# Editing a nanobody against a WYL domain-containing protein

A glutamine on a strand of the target, a WYL domain-containing protein from Priestia koreensis, formed hydrogen bonds with two loops of the starting nanobody at once. All structures and outcomes here came from computation, with edits judged by interface scores rather than by experiment.

Target sequence: MKKILQRALESDASVEIIYMDGNGTITQRTIIIHDIHPTYIKALCLMRNQTRVFSISNILAASMTKAKRKLA

Starting nanobody: QVQLVESGGGLVQAGDSLTLSCAASGRLGDDSNIGWFRQHPGKEREFVASINRRTGRTYYADSVKGRFTISRDDVKNMVYLQMNSLKPEDTAVYYCAAFGSETDDDTDGGNMYWGQGTQVTVSS

Structure prediction before any mutation:
């Protein structure tokens, strides 16, 4: 999990996550990661256009979208 | 409304393969996800794999990456979970689920639909 989140942060790529909120509701979300902390991330939620905190333990899966990752 | 029916569960030995099927009926949105969760005895359901119906993108829990493959047949409205290299730890009731993508509004409005479950038992 953290490897893909770190890769997305470094490449400024959006990532799609399967996330469980505090109510137990599961959704797919598209985010751009701003910061990675030991137990949570701060990320822009593209659908809401708001920075939010996502608990890493509640990220059930992650997949990078079509990344703009370029080799230096 | 939306109904999901799982099939393909059974008893197998460690190292075997098994394919689960999920037949979806009813109207699902274009940006719906169909996937698999599993529930070990006395535990909460955990995510296994899913596929987005619009984009075809797939998502896997770390515990199953490289062993499980999710696929779809849009003509038959079927979703499949191919499970290879099964371990006793994979023993669970497997549920097909349908869930949405987050909308622009922060609502509780994602509809989640669940099948009745199919038992997979992997003996050592």
């Amino acid at each position: 999990m953290k490897k893909i989140l770190q890769r997305a942060l470094e490449s400024d790529a959006s990532v799609e996550i399967i996330y469980m909120d505090g109510n137990g509701t599961i959704t797919q979300r598209t985010i751009i990661i701003h910061d990675i902390h030991p137990t949570y991330i701060k990320a822009l939620c593209l659908m809401r256009n708001q920075t939010r905190v996502f608990s890493i333990s509640n990220i059930l899966a992650a997949s990078m979208t079509k990344a703009k990752r370029k080799l230096a | 409304q939306v109904q999901l029916v799982e099939s393909g569960g059974g008893l197998v030995q460690a190292g075997d393969s098994l394919t689960l099927s999920c037949a979806a009926s009813g109207r699902l949105g274009d940006d719906s996800n169909i996937g698999w969760f599993r529930q070990h005895p006395g535990k909460e359901r955990e995510f296994v794999a899913s596929i987005n119906r619009r984009t075809g993108r797939t998502y896997y829990a770390d515990s199953v990456k490289g062993r499980f493959t999710i696929s779809r047949d849009d003509v038959k409205n079927m979703v499949y979970l191919q499970m290879n290299s099964l371990k006793p730890e994979d023993t669970a009731v497997y549920y097909c689920a349908a869930f949405g993508s987050e909308t622009d509004d922060d609502t509780d409005g994602g509809n989640m639909y669940w099948g009745q479950g199919t038992q997979v038992t992997v003996s050592s």

Numbered sequentially along each chain, that glutamine was target Q28. It bonded to binder N52 and Y59 in CDR2, and paired backbone to backbone with G100 and E102 in CDR3. Nearby, binder F37, F47, F99 and M112 covered a hydrophobic patch that included target I18 and I26. Binder R57 formed a salt bridge with target E16, as did binder E102 with target R29 and R48.

Each candidate was made from, and compared with, the working design, meaning the best nanobody so far.

## 1. N33->I + N52->K + F99->W

The candidate with N33->I + N52->K + F99->W was inferior to the starting design by the score. Originally, N33 in CDR1 had grazed target Q28, N52 had hydrogen-bonded to it, and F99 had rested on target I18, I26 and T27. No reliable pose emerged afterward. Three larger side chains may have crowded the site, but their effects could not be separated.

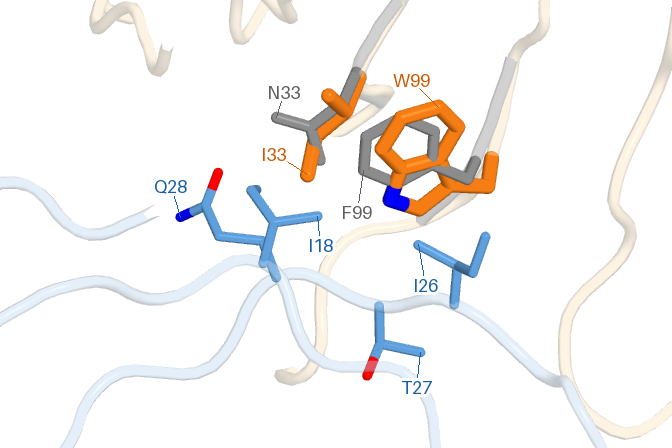
F99->W and N33->I are laid onto the earlier pose, with old side chains gray, new ones orange, and target I18, I26, T27 and Q28 blue. Here and below, any dashes link polar atoms that lie close in one sampled model; the discussion ignores those that don't recur across predictions.

## 2. F99->V

F99->V alone also proved inferior by the score, and the nanobody could not be placed with confidence. Valine is hydrophobic, but it was probably too short to span target I18, I26 and T27 as the phenyl ring had.

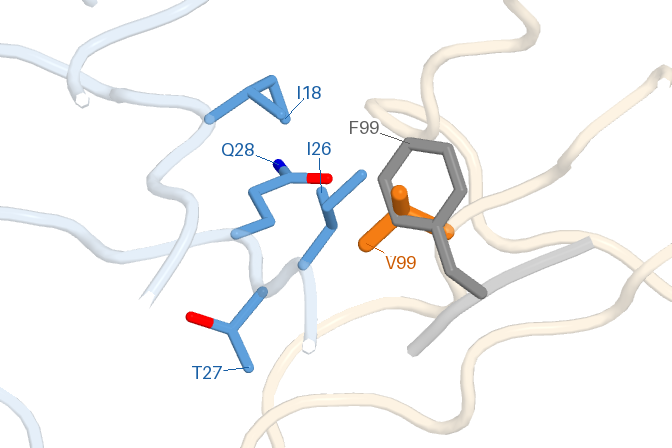
F99->V is shown beside target I18, I26, T27 and Q28.

## 3. D104->P + T107->P + D108->H

With D104->P + T107->P + D108->H, the candidate was far superior by the score and became the working design. None of these CDR3 positions had held a steady contact before. Now P104 lay against target M47 and made a backbone hydrogen bond to target R48, on which P107 also packed. H108 hydrogen-bonded to target D21 and touched T25. The pose shifted, and binder N33 settled against target Q28.

The prolines may have stiffened the loop in a useful shape, while losing an aspartate may have eased the approach to acidic D21. No single edit could take the credit.

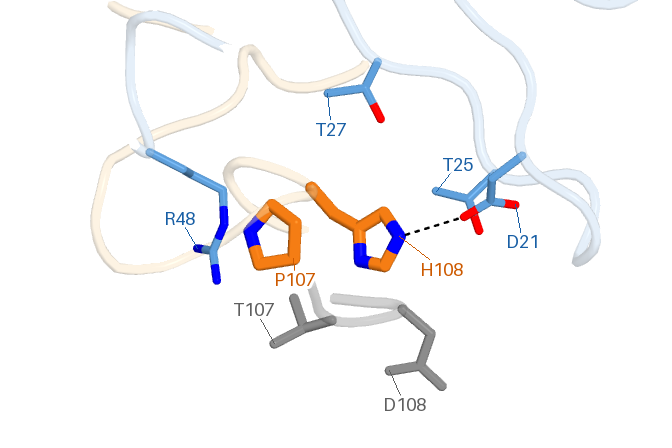
D108->H and T107->P appear near target D21, T25, T27 and R48, with the old binder laid onto the new pose.

## 4. S50->N + Y59->H + F99->P

By the score, S50->N + Y59->H + F99->P was far inferior. S50 in CDR2 had only brushed target I18, but Y59 had hydrogen-bonded to target E16 and Q28 while packing on both, along with I18 and S63. The candidate had no dependable pose. Shrinking that ring while removing the aromatic side chain of F99 plausibly stripped away much of the central packing.

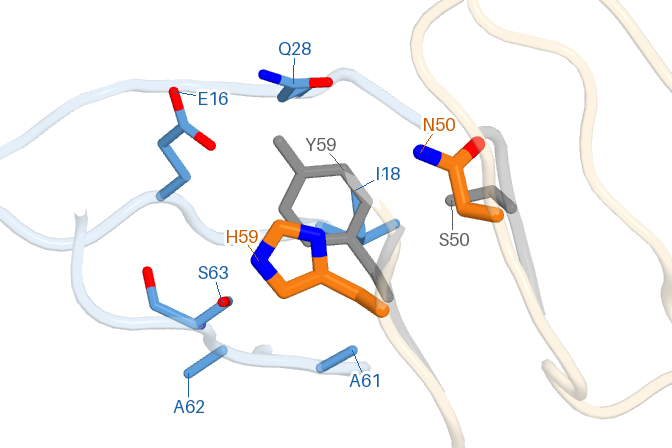
Y59->H and S50->N are laid onto the earlier pose near target E16, I18, Q28 and S63.

## 5. N33->E

The single edit N33->E gave a far inferior score. Asparagine had packed against target Q28, whereas glutamate found no lasting partner and the nanobody adopted another pose. This suggested that a longer, charged side chain fitted poorly beside the glutamine.

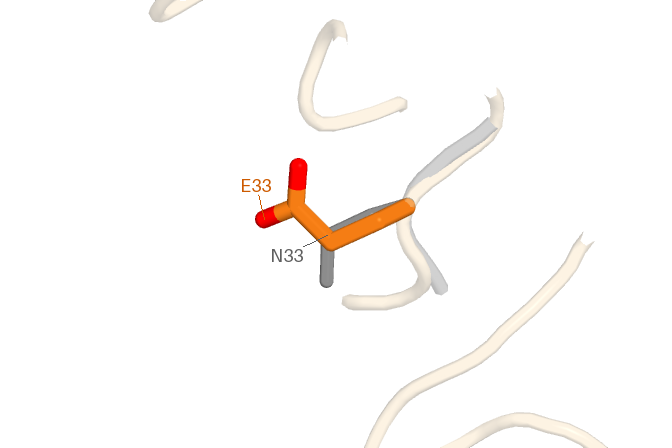
N33->E is shown with the old binder laid onto the new pose and no target residue close enough to draw.

## 6. E102->P

E102->P was inferior by the score. In the working design, the glutamate had paired with the backbone of target Q28, packed on R29 and R48, and formed salt bridges with R29 and R52. Proline, which has neither a charge nor a backbone NH, kept none of this. Binder P104 also lost its contacts and H108 its bond to target D21, suggesting that position 102 supported the rest of the loop.

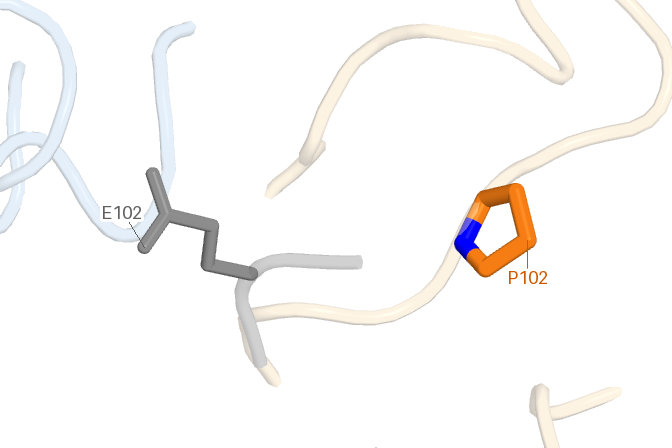
E102->P appears with the old binder laid onto the new pose and no target residue within drawing range.

## 7. Y59->R

The score placed Y59->R as inferior to the working design. The tyrosine's network with target E16, I18, Q28 and S63 gave way to a contact with target M20 in a different pose. Arginine might seem a natural partner for E16, but binder R57 already filled that role, and a flexible cation apparently could not replace the ring and its hydroxyl.

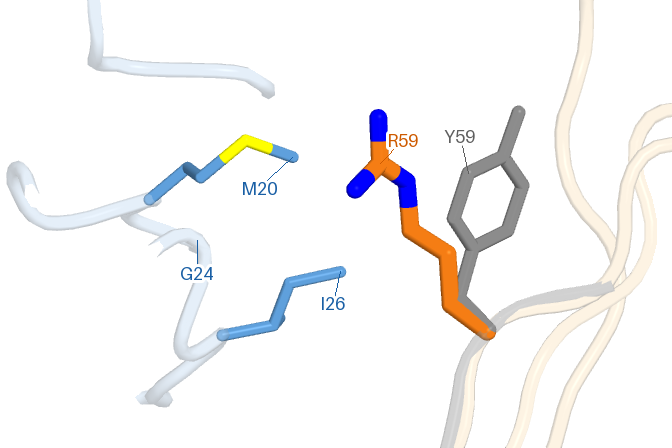
Y59->R is shown near target M20, G24 and I26, with the old binder laid onto the new pose.

## 8. N33->L + E102->K + D106->Q

Combining N33->L + E102->K + D106->Q made the design far inferior by the score. In the altered pose, position 33 left target Q28 and only skimmed L60. K102 held no steady contact, and Q106 lost the aspartate's faint touch on target R48. A lysine facing the target's arginines would probably be repelled, although that edit was not tested alone.

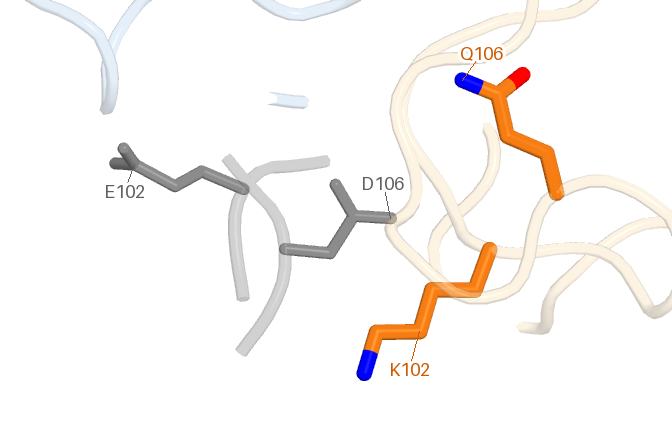
E102->K and D106->Q appear with the old binder laid onto the new pose and no target residue near enough to draw.

## 9. N33->M + S50->R + T58->E

N33->M + S50->R + T58->E likewise scored as far inferior. N33 had leaned on target Q28, while S50 and T58 in CDR2 had scarcely reached target I18 and S63, respectively. Without a trustworthy pose, the cause stayed uncertain. Light contact need not mean spare room, and arginine may have been too bulky beside hydrophobic I18.

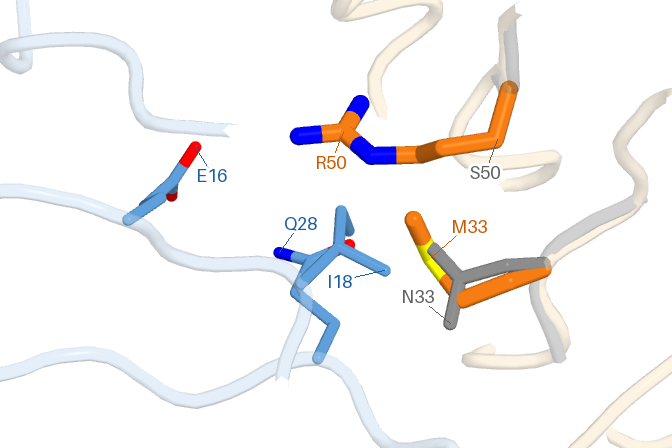
S50->R and N33->M are laid onto the earlier pose beside target E16, I18 and Q28.

## 10. E102->Y

E102->Y came out inferior by the score. Tyrosine preserved the backbone bond with target Q28, packed on R29, C45, M47 and R48, and hydrogen-bonded to R48. However, the salt bridges disappeared, as did the links from binder P104 and P107 to target R48 and from binder H108 to target D21. Broader packing apparently could not make up for the lost charge and loop contacts.

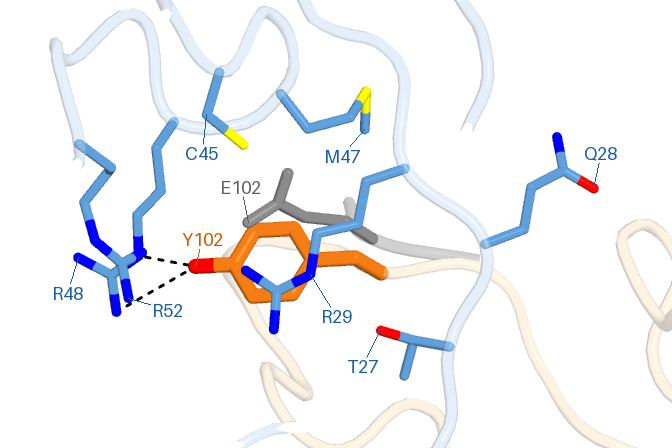
E102->Y is shown among target Q28, R29, C45, M47, R48 and R52.

## 11. S101->V

S101->V was superior by the score and was carried into the working design. This CDR3 serine had made only glancing contact with target T27 and Q28, whereas valine packed against Q28. Binder H108 gained packing on target T27, while binder N33 stopped packing on Q28. Valine's branched side chain favors extended backbones, so it may also have steadied the pairing made by its neighbors G100 and E102.

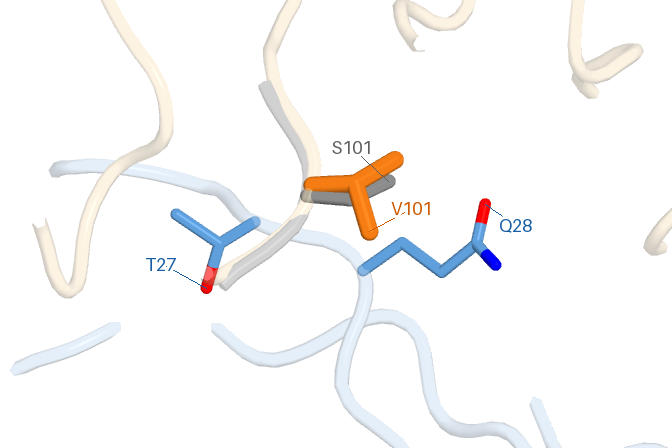
S101->V is shown next to target T27 and Q28.

## 12. P104->L + D105->E + P107->Q

P104->L + D105->E + P107->Q left the score essentially unchanged and was not adopted. L104 kept the backbone bond to target R48 but lost the packing on M47. E105 made no steady contact where aspartate had grazed R48, and Q107 traded proline's packing for marginal contacts. A new backbone bond from binder T103 to target R48 may have offset these losses.

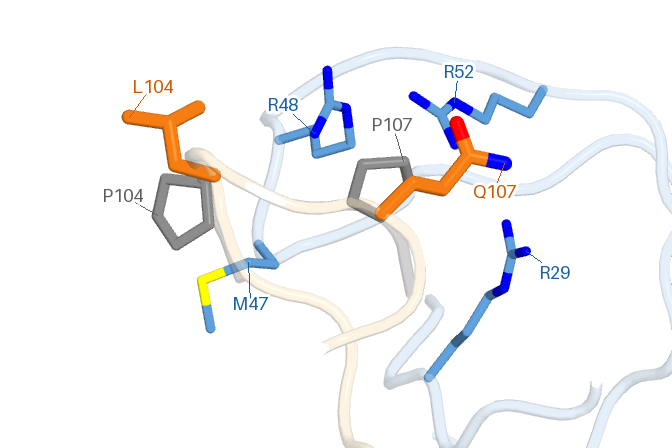
P107->Q and P104->L appear with target R29, M47, R48 and R52.

## 13. N52->G

The edit N52->G yielded an inferior score. Removing this CDR2 side chain removed its hydrogen bond to target Q28, and nothing replaced it. The bond therefore seemed useful, though glycine may also have loosened the loop.

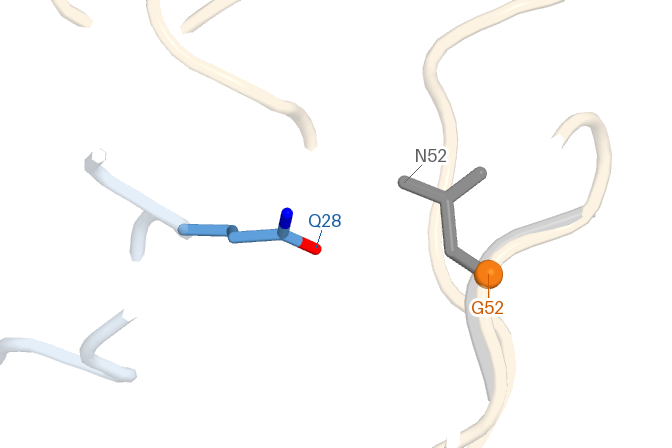
N52->G is shown beside target Q28.

## 14. N33->D

With N33->D, the candidate was far inferior by the score. N33 had hydrogen-bonded to target Q28 in the working design, but aspartate left no credible pose. The two side chains are almost the same size, so the added charge or the loss of the amide's hydrogen-bond donor was the likely cause. Either would also fit the glutamate result in candidate 5.

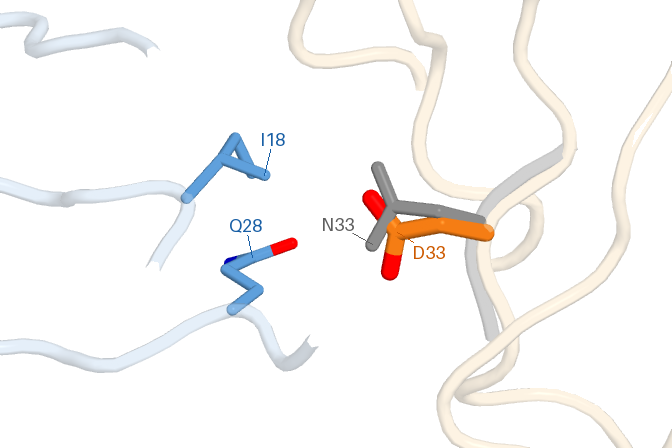
N33->D is laid onto the earlier pose near target I18 and Q28.

## 15. P104->L

On its own, P104->L was about level by the score, and the working design kept proline. Packing on target M47 was lost, but the backbone bond to target R48 survived. That arginine also gained a salt bridge with binder E102 and a bond to the backbone of binder T103. As in candidate 12, the proline ring appeared dispensable.

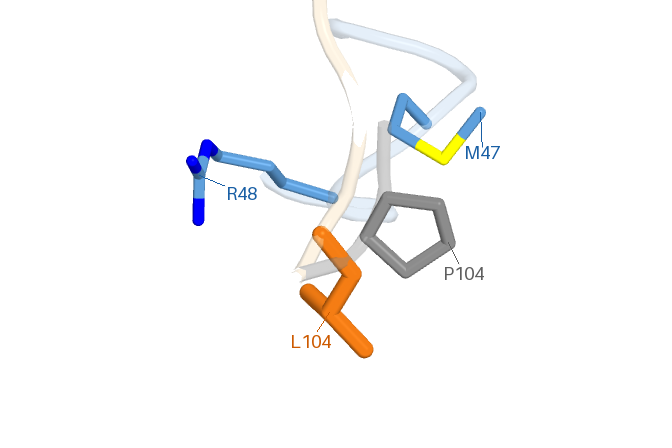
P104->L is shown with target M47 and R48.

## 16. F99->W

Tested alone, F99->W was inferior by the score. Tryptophan reached the same target residues as phenylalanine: I18, I26 and T27. Binder N33 and F37 gained packing on target Q28 and L60, respectively, but binder F47 lost its packing on I18 and Y59 its packing on Q28. The larger ring may have nudged these aromatic neighbors out of place.

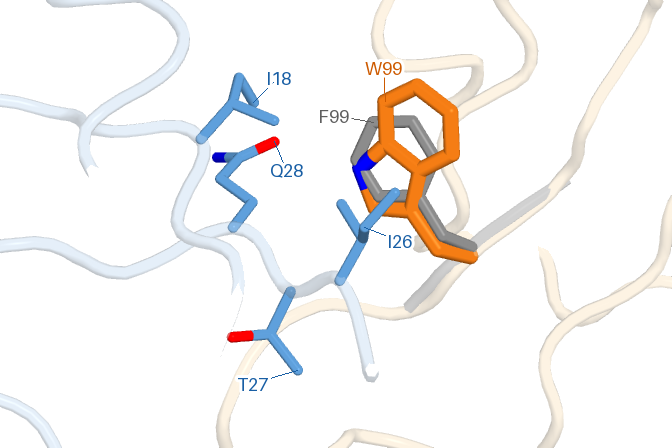
F99->W appears against target I18, I26, T27 and Q28.

## The resulting design

Candidate 11 was the best overall, carrying S101->V + D104->P + T107->P + D108->H. It was far superior to the start by the score, and its interface was predicted with moderate confidence.

Final nanobody: QVQLVESGGGLVQAGDSLTLSCAASGRLGDDSNIGWFRQHPGKEREFVASINRRTGRTYYADSVKGRFTISRDDVKNMVYLQMNSLKPEDTAVYYCAAFGVETPDDPHGGNMYWGQGTQVTVSS

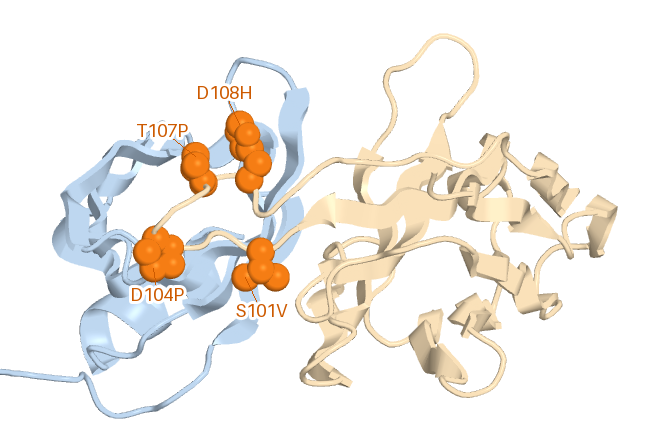
The whole final complex is shown with the target pale blue, the binder pale orange and the side chains that differ from the start as orange spheres.

## What this target wanted from a binder

Around target Q28, the predictions favored neutral amides at binder positions 33 and 52, tyrosine at 59, and valine at 101 between the backbone bonds of 100 and 102. Phenylalanine at 99 suited the hydrophobic patch better than valine or tryptophan, and glutamate at 102 best matched the target's arginines. Binder F37, F47, R57, D62 and M112 also made contacts but were never edited.

Farther along CDR3, the predictions favored P104, P107 and H108 as a group, reaching target M47, R48 and D21. Positions 104, 105 and 107 tolerated the later replacements, whereas the center was more selective. The changes to avoid, by these predictions, were an acid at 33, removal of the side chain at 52, arginine at 59, resizing at 99 and loss of the negative charge at 102.